The target is a plasmid stabilization protein from Pseudomonadota.

Target sequence: MPHLTFAVSAQRDLDRLRRFLLEKNPLAAKRATQAIKMHTSALTTAPEMGRPSDTIAGVRELLVPFGDAGYIVRYGYNERRDEVFILRVWHQKETGY

Starting antibody Fv, numbered sequentially along each chain: VH: QVQLVQSGAEVKKPGSSVKVSCKASGGNVSYFVISWVRQAPGQGLEWMGWIVSYYRIKNYAQKFQGRVIITADESSNTAYMELNSLKSEDTAVYYCAKDLYDNTENVIEGLGTELGIWGQGTMVTVSS VL: DIVLTQTPLSLPVSLGDQASISCRSSQSIDDGYGDDELHWYLQKPGQSPKLLIYKVSNRFSGVPDRFSGSGSGTDFTLKISRVEAEDLGVYFCSQTDINERITFGAGTKLELK

Here is the predicted structure of the unmutated complex.
Amino acid sequence: MPHLTFAVSAQRDLDRLRRFLLEKNPLAAKRATQAIKMHTSALTTAPEMGRPSDTIAGVRELLVPFGDAGYIVRYGYNERRDEVFILRVWHQKETGY
Amino acid sequence: QVQLVQSGAEVKKPGSSVKVSCKASGGNVSYFVISWVRQAPGQGLEWMGWIVSYYRIKNYAQKFQGRVIITADESSNTAYMELNSLKSEDTAVYYCAKDLYDNTENVIEGLGTELGIWGQGTMVTVSS
Amino acid sequence: DIVLTQTPLSLPVSLGDQASISCRSSQSIDDGYGDDELHWYLQKPGQSPKLLIYKVSNRFSGVPDRFSGSGSGTDFTLKISRVEAEDLGVYFCSQTDINERITFGAGTKLELK
């Protein structure tokens, strides 16, 4: 079973996202956190479900739908060690992601 | 304390390839973000790419895509940059540099691009 | 591609002067979170570059407090409150985009009048 790790950079991203939402809508903050957790935990059974990055070899990007947009989770998978590591999380931008 | 020591200067002919080494000490190179940056004589800095070999992640500048190969070898604790099809404009000092994060097999802090530790540079001269 | 434009390209000073170096991005870099992936390096003659300021305003270890960084969006500034001889050299800004690619400015040479 793949081991799932969040890098410190991803933990800081999640803290920033949570703080932003808590100011505007505490229930949205909870629901967004739950959506990200649910989709990232699916990587423990389907580590290659994210789209391969067009620019960064070895990196995949997972879309976490939420409301009218969503979050992008940037992660890697080391198949030899069976490890998934979450690098960054950000809110999807208006431009073509 | 992490240190990066690079291989010595090289003189190459156009059309050939060069492979510069960057030996790490004070840590395991596999967990480092190792960038390669070059500087032509009298010119500025140009980022070429980076690697984190433990995670099998590589990122290349678009300009060098297809000509540069960045690798790392854990057994020798050494990163490498190979530049193919050399031209006279590839004459430069080539640096390796490490990010600010202190990743280990037990703790992953992140993958950064702030270049906190630099090798001494390797002059590569391309002339006929 | 993001272009970083540094001004001035050459900055003659006397020791003790205040110095100010500008770095401007061709567009606001959308890295997903924060416009703060802007860093400053100093390259003294005959040496490798060294990290000076990271994430706009954070001094790297061992960097004197006469160095300060500021800015947001597309406009960033490095200031030296009182130039010392050891500060002479070429200053580079850099930025990292959302795809974790690094670009450098062309450099600003801080030199004696």
């Amino acid at each position: 079973m793949p081991h799932l790790t969040f890098a410190v950079s991803a933990q800081r991203d999640l803290d920033r996202l949570r703080r932003f939402l808590l100011e505007k809508n505490p229930l949205a903050a909870k629901r967004a956190t739950q959506a990200i957790k649910m989709h990232t935990s699916a990587l423990t059974t389907a580590p290659e479900m994210g789209r391969p990055s067009d620019t960064i070899a070895g990196v995949r990007e997972l879309l976490v739908p939420f409301g009218d947009a969503g979050y992008i989770v940037r992660y890697g998978y080391n198949e030899r060690r069976d490890e998934v590591f979450i690098l960054r999380v950000w809110h999807q931008k208006e431009t073509g992601y | 304390q992490v240190q990066l020591v690079q291989s010595g200067a090289e003189v190459k002919k156009p059309g050939s390839s060069v492979k510069v080494s960057c030996k790490a000490s004070g840590g395991n190179v596999s967990y480092f973000v190792i960038s390669w940056v070059r500087q032509a004589p009298g010119q500025g800095l140009e980022w070429m790419g980076w690697i984190v070999s433990y995670y099998r992640i590589k990122n290349y500048a678009q300009k060098f895509q297809g000509r540069v190969i960045i690798t790392a070898d854990e057994s020798s604790n050494t990163a490498y940059m190979e530049l193919n099809s050399l031209k006279s404009e590839d004459t430069a000092v080539y640096y390796c540099a490490k990010d600010l994060y202190d990743n280990t097999e037990n703790v992953i802090e992140g993958l950064g691009t702030e270049l906190g530790i630099w090798g001494q540079g390797t002059m590569v001269t391309v002339s006929s | 591609d993001i272009v970083l434009t540094q001004t001035p390209l050459s900055l003659p000073v006397s020791l003790g002067d205040q110095a100010s170096i500008s770095c401007r991005s061709s567009q606001s870099i959308d890295d997903g979170y924060g416009d703060d992936e802007l860093h400053w390096y100093l390259q003294k003659p005959g040496q490798s570059p060294k990290l000076l300021i990271y994430k706009v305003s954070n001094r790297f270890s061992g960097v004197p407090d006469r160095f300060s960084g500021s800015g947001s969006g597309t406009d960033f500034t490095l200031k030296i409150s009182r130039v010392e001889a050891e500060d002479l050299g070429v200053y580079f800004c850099s930025q990292t985009d959302i795809n974790e690619r690094i670009t450098f400015g062309a450099g600003t040479k801080l030199e004696l009048k």

All structures and binding changes here are computed, not measured, and reflect how a predictive model judges each variant's interface.

## Heavy-chain 57

Here's the takeaway for heavy-chain Ile57 to Thr: predicted binding deteriorates sharply. In the starting design, this CDR-H2 isoleucine rests against the target's Val59 and Phe85. The mutant yields no reliable model of the complex, but a smaller, more polar side chain plausibly suits that greasy patch poorly. The start remains the working design.

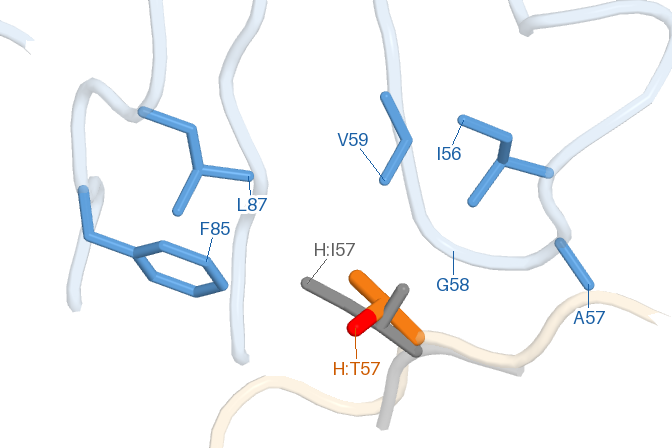
Heavy-chain Ile57 to Thr, overlaid on the earlier pose near target Val59 and Phe85, with the old side chain gray, the new one orange and target residues blue. Each close-up shows one of several predicted models, with close polar atoms joined by dashes; only those that persist from model to model count as bonds in the text.

## Heavy-chain 54 and 108, light-chain 33

With heavy-chain Tyr54 to Leu, heavy-chain Ile108 to Phe and light-chain Tyr33 to His, predicted binding persists roughly unchanged. Leu54 keeps a backbone hydrogen bond to target Asn78 but loses the tyrosine's contacts with Arg81 and Glu83. Phe108 reaches target Phe85 and Leu87 while giving up a backbone bond to Val8. His33 trades target Leu17 and His91 for Asp13 and Arg88. Gains and losses may cancel, and the mutations are not kept.

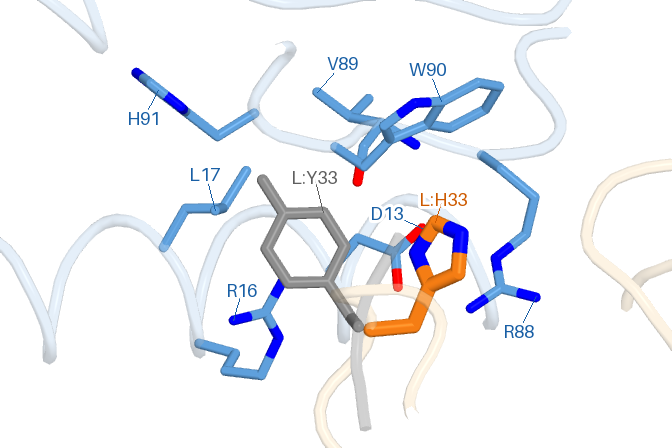
Light-chain Tyr33 to His, with target Asp13, Arg16, Arg88 and Trp90.

## Heavy-chain 108, light-chain 99

Binding after heavy-chain Ile108 to Val and light-chain Asn99 to Leu is predicted to fall steeply. Ile108, in CDR-H3, sits against target Ala7, and Asn99, in CDR-L3, against Thr55. The model cannot place this mutant with confidence, so either the shorter valine or the loss of the polar amide could be responsible.

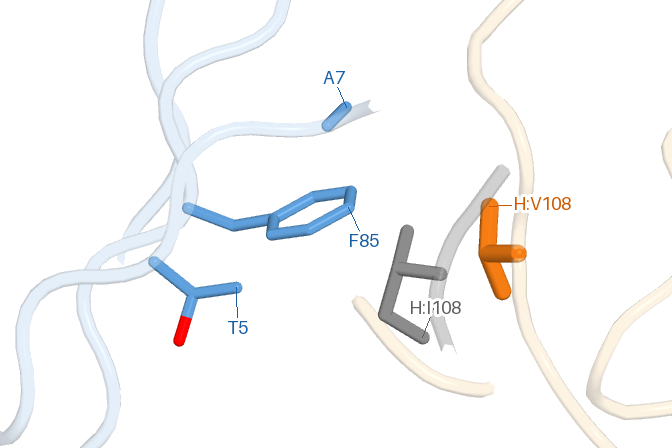
Heavy-chain Ile108 to Val, with target Thr5, Ala7 and Phe85.

## Heavy-chain 111, light-chain 33 and 101

My guess is that heavy-chain Leu111 to Arg, light-chain Tyr33 to Phe and light-chain Arg101 to Ala together weaken predicted binding greatly. No dependable pose emerges. Arg111 is a natural suspect, since it puts a charge where leucine met the target's hydrophobic Leu87. But Tyr33 also loses its hydroxyl, and Arg101, which only grazed target Thr55, loses most of its side chain.

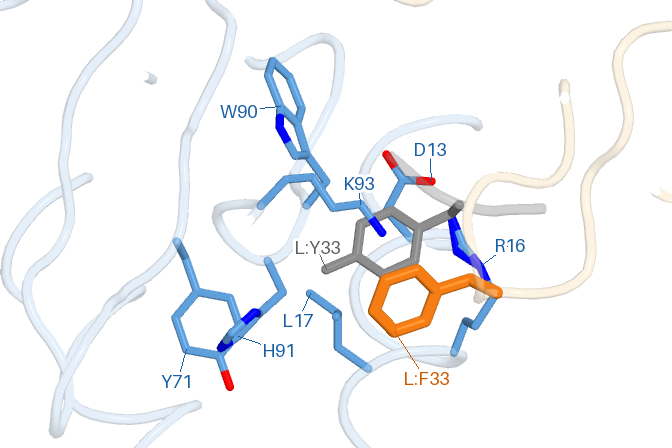
Light-chain Tyr33 to Phe, overlaid on the earlier pose near target Arg16, Leu17, Trp90 and His91.

## Heavy-chain 57, light-chain 33 and 37

Here's the takeaway for heavy-chain Ile57 to Leu, light-chain Tyr33 to Pro and light-chain Glu37 to Arg: predicted binding improves greatly. Leu57 stays hydrophobic, keeping target Val59 and Phe85 and adding Gly58, while heavy-chain Trp50 now meets target Ile56.

The other changes look unpromising. Pro33 gives up the tyrosine's broad packing in CDR-L1, Arg37 sits near the like-charged target Arg88, and heavy-chain Glu109 loses touch with target Val8. Better seating of CDR-H2 may outweigh all this, though no mutation can be credited alone. This mutant becomes the working design.

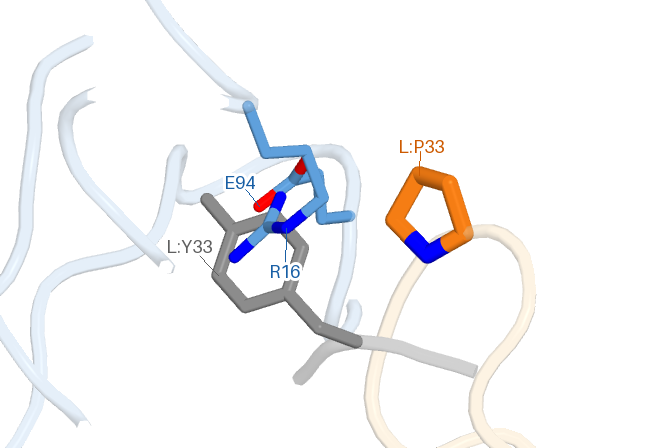
Light-chain Tyr33 to Pro, with the old binder overlaid on the new pose near target Arg16 and Glu94.

## Heavy-chain 55 and 108, light-chain 33

For the mutant with heavy-chain Tyr55 to Asp, heavy-chain Ile108 to Trp and light-chain Pro33 to Lys, modelled binding deteriorates badly. Tyr55 and Ile108 both lean on target Phe85. Aspartate is a poor partner for that ring, tryptophan may be too bulky, and lysine brings positive charge toward target Arg16. Without a trustworthy pose, these remain possibilities.

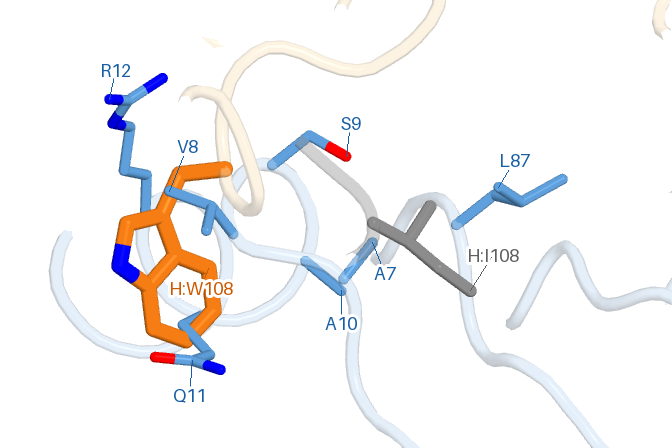
Heavy-chain Ile108 to Trp, overlaid on the earlier pose near target Ala7, Val8, Ser9 and Leu87.

## Heavy-chain 54, 55 and 111

Binding after heavy-chain Tyr54 to Phe, Tyr55 to Trp and Leu111 to Tyr is expected to be much weaker. The complex is again unresolved. Phe54 lacks the hydroxyl that could sustain the hydrogen bond to target Arg81, and the larger rings at 55 and 111 may crowd target Phe85 and Leu87.

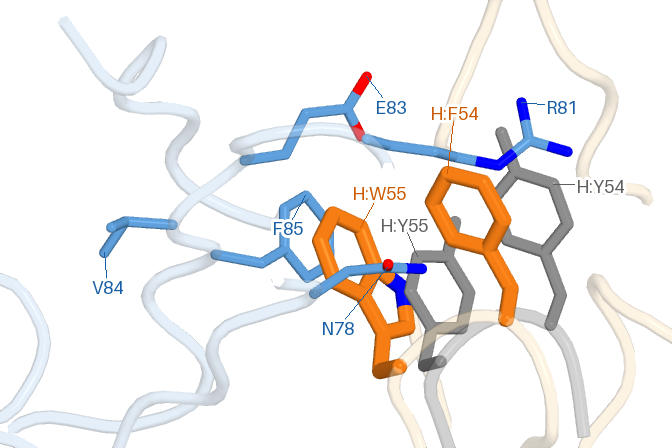
Heavy-chain Tyr55 to Trp and Tyr54 to Phe, with target Asn78, Arg81, Glu83 and Phe85.

## Heavy-chain 59, light-chain 98

My guess from the model is that heavy-chain Asn59 to Asp with light-chain Ile98 to Leu weakens binding severely. Asn59 only brushes target Thr55 and Ile56, while Ile98 lies against target Trp90 and bonds to Arg74 through its backbone. The mutations look mild, and with no settled pose the old contacts cannot explain so large a drop.

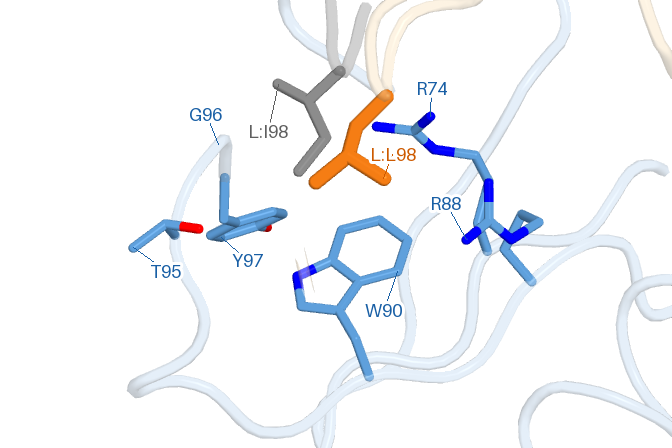
Light-chain Ile98 to Leu, with target Arg74, Arg88 and Trp90.

## Heavy-chain 103 and 116

Here's the takeaway for heavy-chain Asn103 to Phe and Gly116 to Ala: predicted binding improves. Neither CDR-H3 position had a lasting contact before. Phe103 now covers target Leu87, taking over from heavy-chain Leu111, and its broad ring may suit that hydrophobic strand residue better. Ala116 stays off the target but could help by stiffening the loop. Both join the working design.

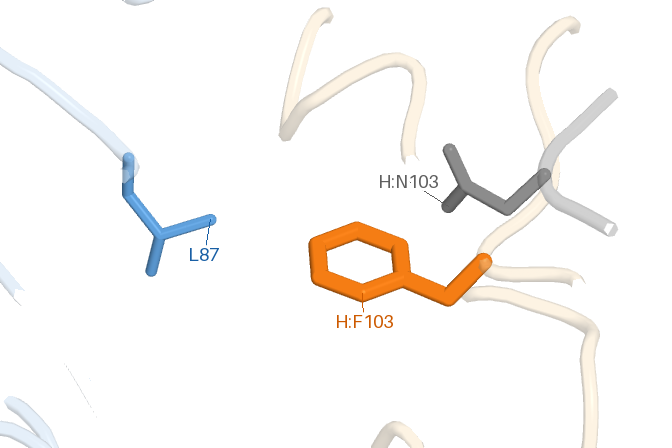
Heavy-chain Asn103 to Phe, with target Leu87.

## Heavy-chain 54 and 57, light-chain 98

With heavy-chain Tyr54 to Leu, heavy-chain Leu57 to Ile and light-chain Ile98 to Arg, predicted binding deteriorates. Position 54 shifts from target Arg80 to Asn78 and Arg81, and position 57 from Gly58 to Val59. Arg98 bonds to the backbone of target Thr95 but abandons Trp90.

Elsewhere, light-chain Glu100 loses its salt bridge to target Arg74, and heavy-chain Glu109 its backbone bond to Ser9. New contacts, including a salt bridge from light-chain Asp35 to target Arg12, apparently fail to compensate.

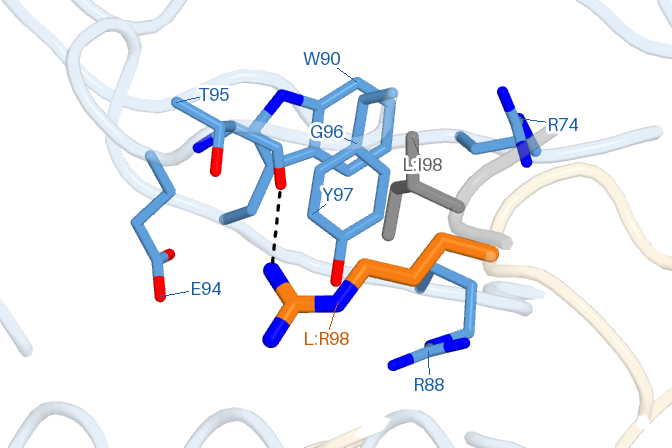
Light-chain Ile98 to Arg, with target Arg74, Trp90, Thr95 and Tyr97.

## Heavy-chain 109, light-chain 27 and 101

Binding after heavy-chain Glu109 to Asp, light-chain Gln27 to Arg and light-chain Arg101 to Tyr is predicted to drop a long way. Position 27 stays clear of the target, and Tyr101 meets target Thr55 as arginine did. The visible loss is at Asp109, which no longer pairs its backbone with target Ser9 and may leave CDR-H3 less well anchored.

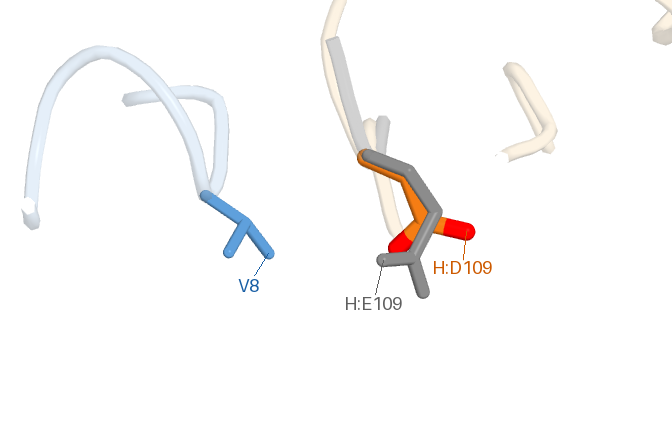
Heavy-chain Glu109 to Asp, with target Val8.

## Heavy-chain 54, 56 and 57

My guess is that heavy-chain Tyr54 to Ile, Arg56 to Lys and Leu57 to Ile sharply weaken modelled binding. Ile54 leaves target Arg80, Lys56 drops the arginine's salt bridge to Glu79, and Ile57 again swaps Gly58 for Val59. Heavy-chain Trp50 also loses target Ile56, and the links to target Ser9 and from light-chain Glu100 to Arg74 break. Reshaping CDR-H2 seems to unsettle the wider interface.

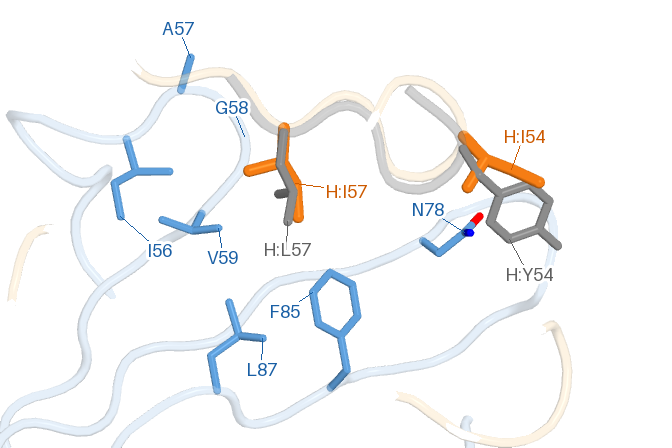
Heavy-chain Leu57 to Ile and Tyr54 to Ile, with target Gly58, Val59, Asn78 and Phe85.

## Heavy-chain 59 and 109

Here's the takeaway for heavy-chain Asn59 to His and Glu109 to Val: predicted binding deteriorates markedly. His59 presses against target Thr55 and Ile56 and gains a hydrogen bond, while Val109 keeps the backbone bond to Ser9. Heavy-chain Tyr54 moves from target Arg80 toward Arg81, and light-chain Arg101 loses Thr55. These contacts do not readily explain the drop, and they show that adding interactions need not help.

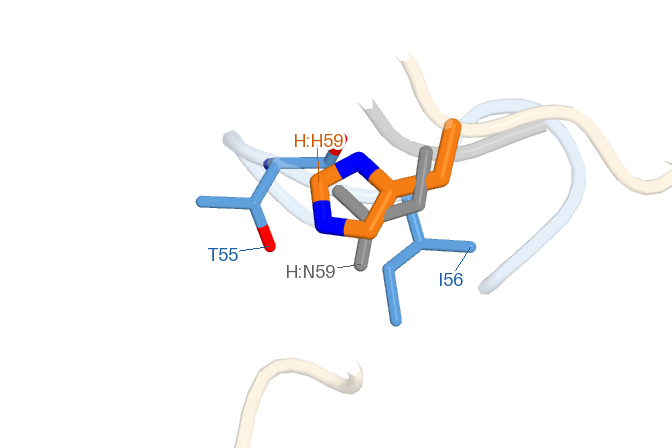
Heavy-chain Asn59 to His, with target Thr55 and Ile56.

## Heavy-chain 50

For the heavy-chain Trp50 to Gly mutant, predicted binding deteriorates greatly. Glycine cannot replace the ring against target Ile56, and removing so much bulk probably loosens the base of CDR-H2 too. Heavy-chain Tyr54 and Arg56 lose target Arg80 and Glu79, and heavy-chain Glu109 trades its bond to Ser9 for contacts with Val8 and Arg12. As a lone mutation, this is direct evidence that the tryptophan matters.

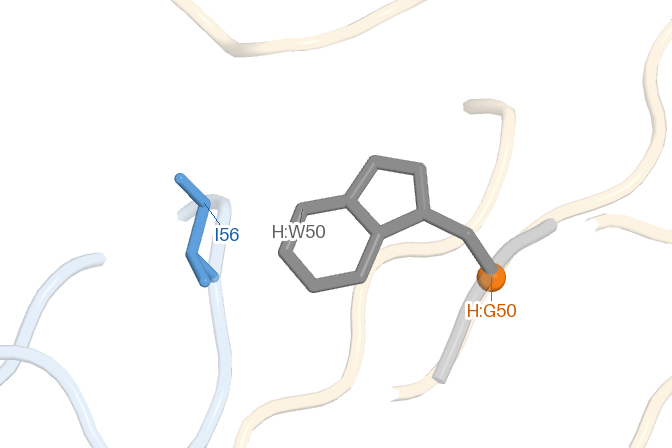
Heavy-chain Trp50 to Gly, with target Ile56.

## Heavy-chain 54, 106 and 110

Binding after heavy-chain Tyr54 to Asp, Asn106 to Asp and Gly110 to Asp is computed to be far weaker. Asp54 forms salt bridges with target Arg80 and Arg81, Asp110 pairs with Arg12, and Asp106 stays out of contact. Exposed salt bridges often barely repay the cost of shedding water, and here they may not offset losing the tyrosine ring, the flexible glycine and heavy-chain Glu109's bond to target Ser9.

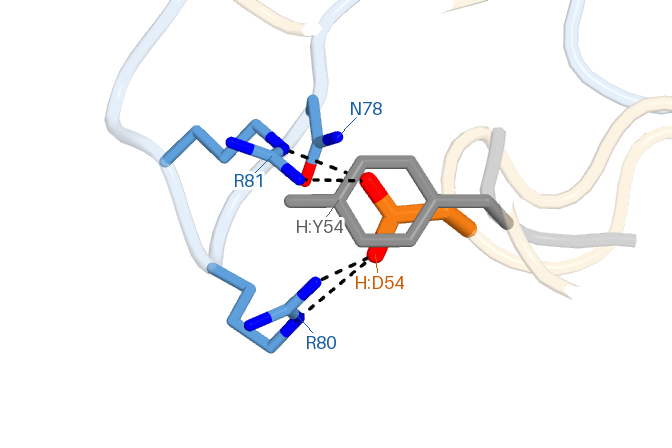
Heavy-chain Tyr54 to Asp, with target Asn78, Arg80 and Arg81.

## Heavy-chain 101

My guess is that heavy-chain Tyr101 to Gly strengthens predicted binding. This tyrosine bonded to target Arg12 in the starting design, but has no stable contact in the working design, and neither does glycine. The benefit is presumably indirect, perhaps giving CDR-H3 room to settle. Gly101 joins the working design.

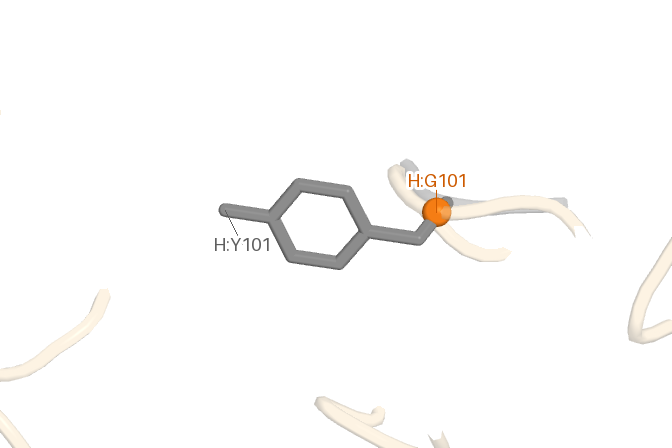
Heavy-chain Tyr101 to Gly, with no target residue close enough to be drawn.

## Heavy-chain 108, light-chain 99, in a new background

Here's the takeaway for heavy-chain Ile108 to Val and light-chain Asn99 to Ser: predicted binding deteriorates steeply. Ser99 still touches target Thr55. Val108 keeps target Ala7 and the backbone bond to Val8 but no longer reaches Phe85. Valine may be too short, although both mutants containing it also change light-chain 99.

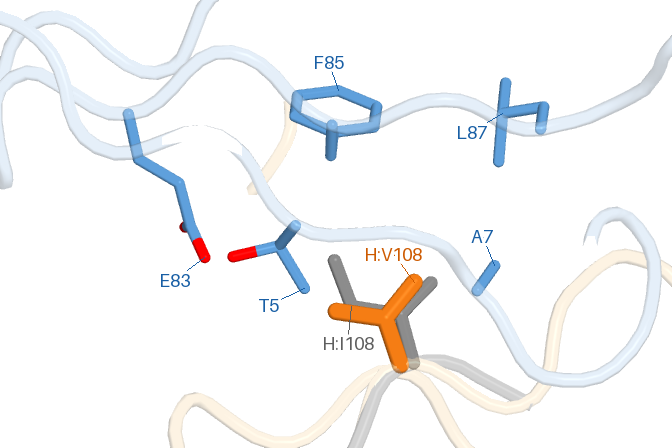
Heavy-chain Ile108 to Val, with target Ala7, Phe85 and Leu87.

## What this target wants

The best design carries heavy-chain Ile57 to Leu, Tyr101 to Gly, Asn103 to Phe and Gly116 to Ala, plus light-chain Tyr33 to Pro and Glu37 to Arg. It is predicted to bind far better than the start, with a confidently modelled interface.

Final sequence: VH: QVQLVQSGAEVKKPGSSVKVSCKASGGNVSYFVISWVRQAPGQGLEWMGWIVSYYRLKNYAQKFQGRVIITADESSNTAYMELNSLKSEDTAVYYCAKDLGDFTENVIEGLGTELAIWGQGTMVTVSS VL: DIVLTQTPLSLPVSLGDQASISCRSSQSIDDGPGDDRLHWYLQKPGQSPKLLIYKVSNRFSGVPDRFSGSGSGTDFTLKISRVEAEDLGVYFCSQTDINERITFGAGTKLELK

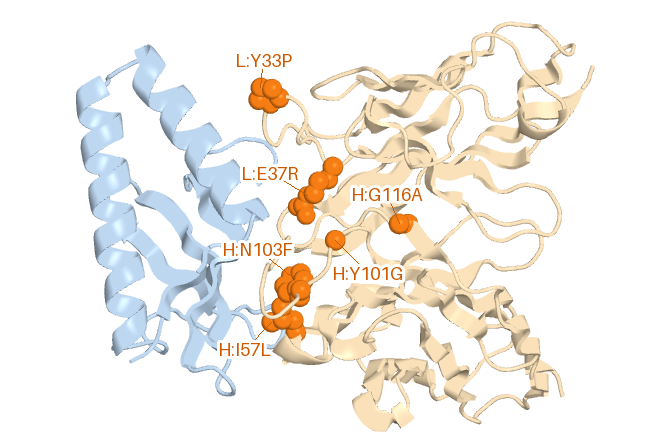
The whole final complex, with the target pale blue, the binder pale orange and side chains that differ from the start as orange spheres.

The predictions favor well-fitted hydrophobic side chains over the target's Ile56, Phe85 and Leu87. On the heavy chain, that means Trp50 on Ile56, then Tyr55, Leu57 and Ile108 around Phe85, and Phe103 on Leu87. Light-chain Ile98 does a similar job on target Trp90, and heavy-chain Tyr54 lies against Arg80.

Polar anchors surround this core. Heavy-chain Lys58, Ile108 and Glu109 pair their backbones with target Ala57, Val8 and Ser9. Light-chain Glu100 bridges target Arg74 and Arg88, and light-chain Asp31 also pairs with Arg88, though neither acid was tested by mutation. Large rings appear dispensable at light-chain 33 and heavy-chain 101.

The clearest things to avoid are stripping the side chain from heavy-chain 50 and making heavy-chain 57 small and polar. More tentatively, since the evidence comes from combined mutations, the predictions disfavor shortening heavy-chain 108, putting charges against the hydrophobic patch, and adding aspartates simply because the target offers arginines.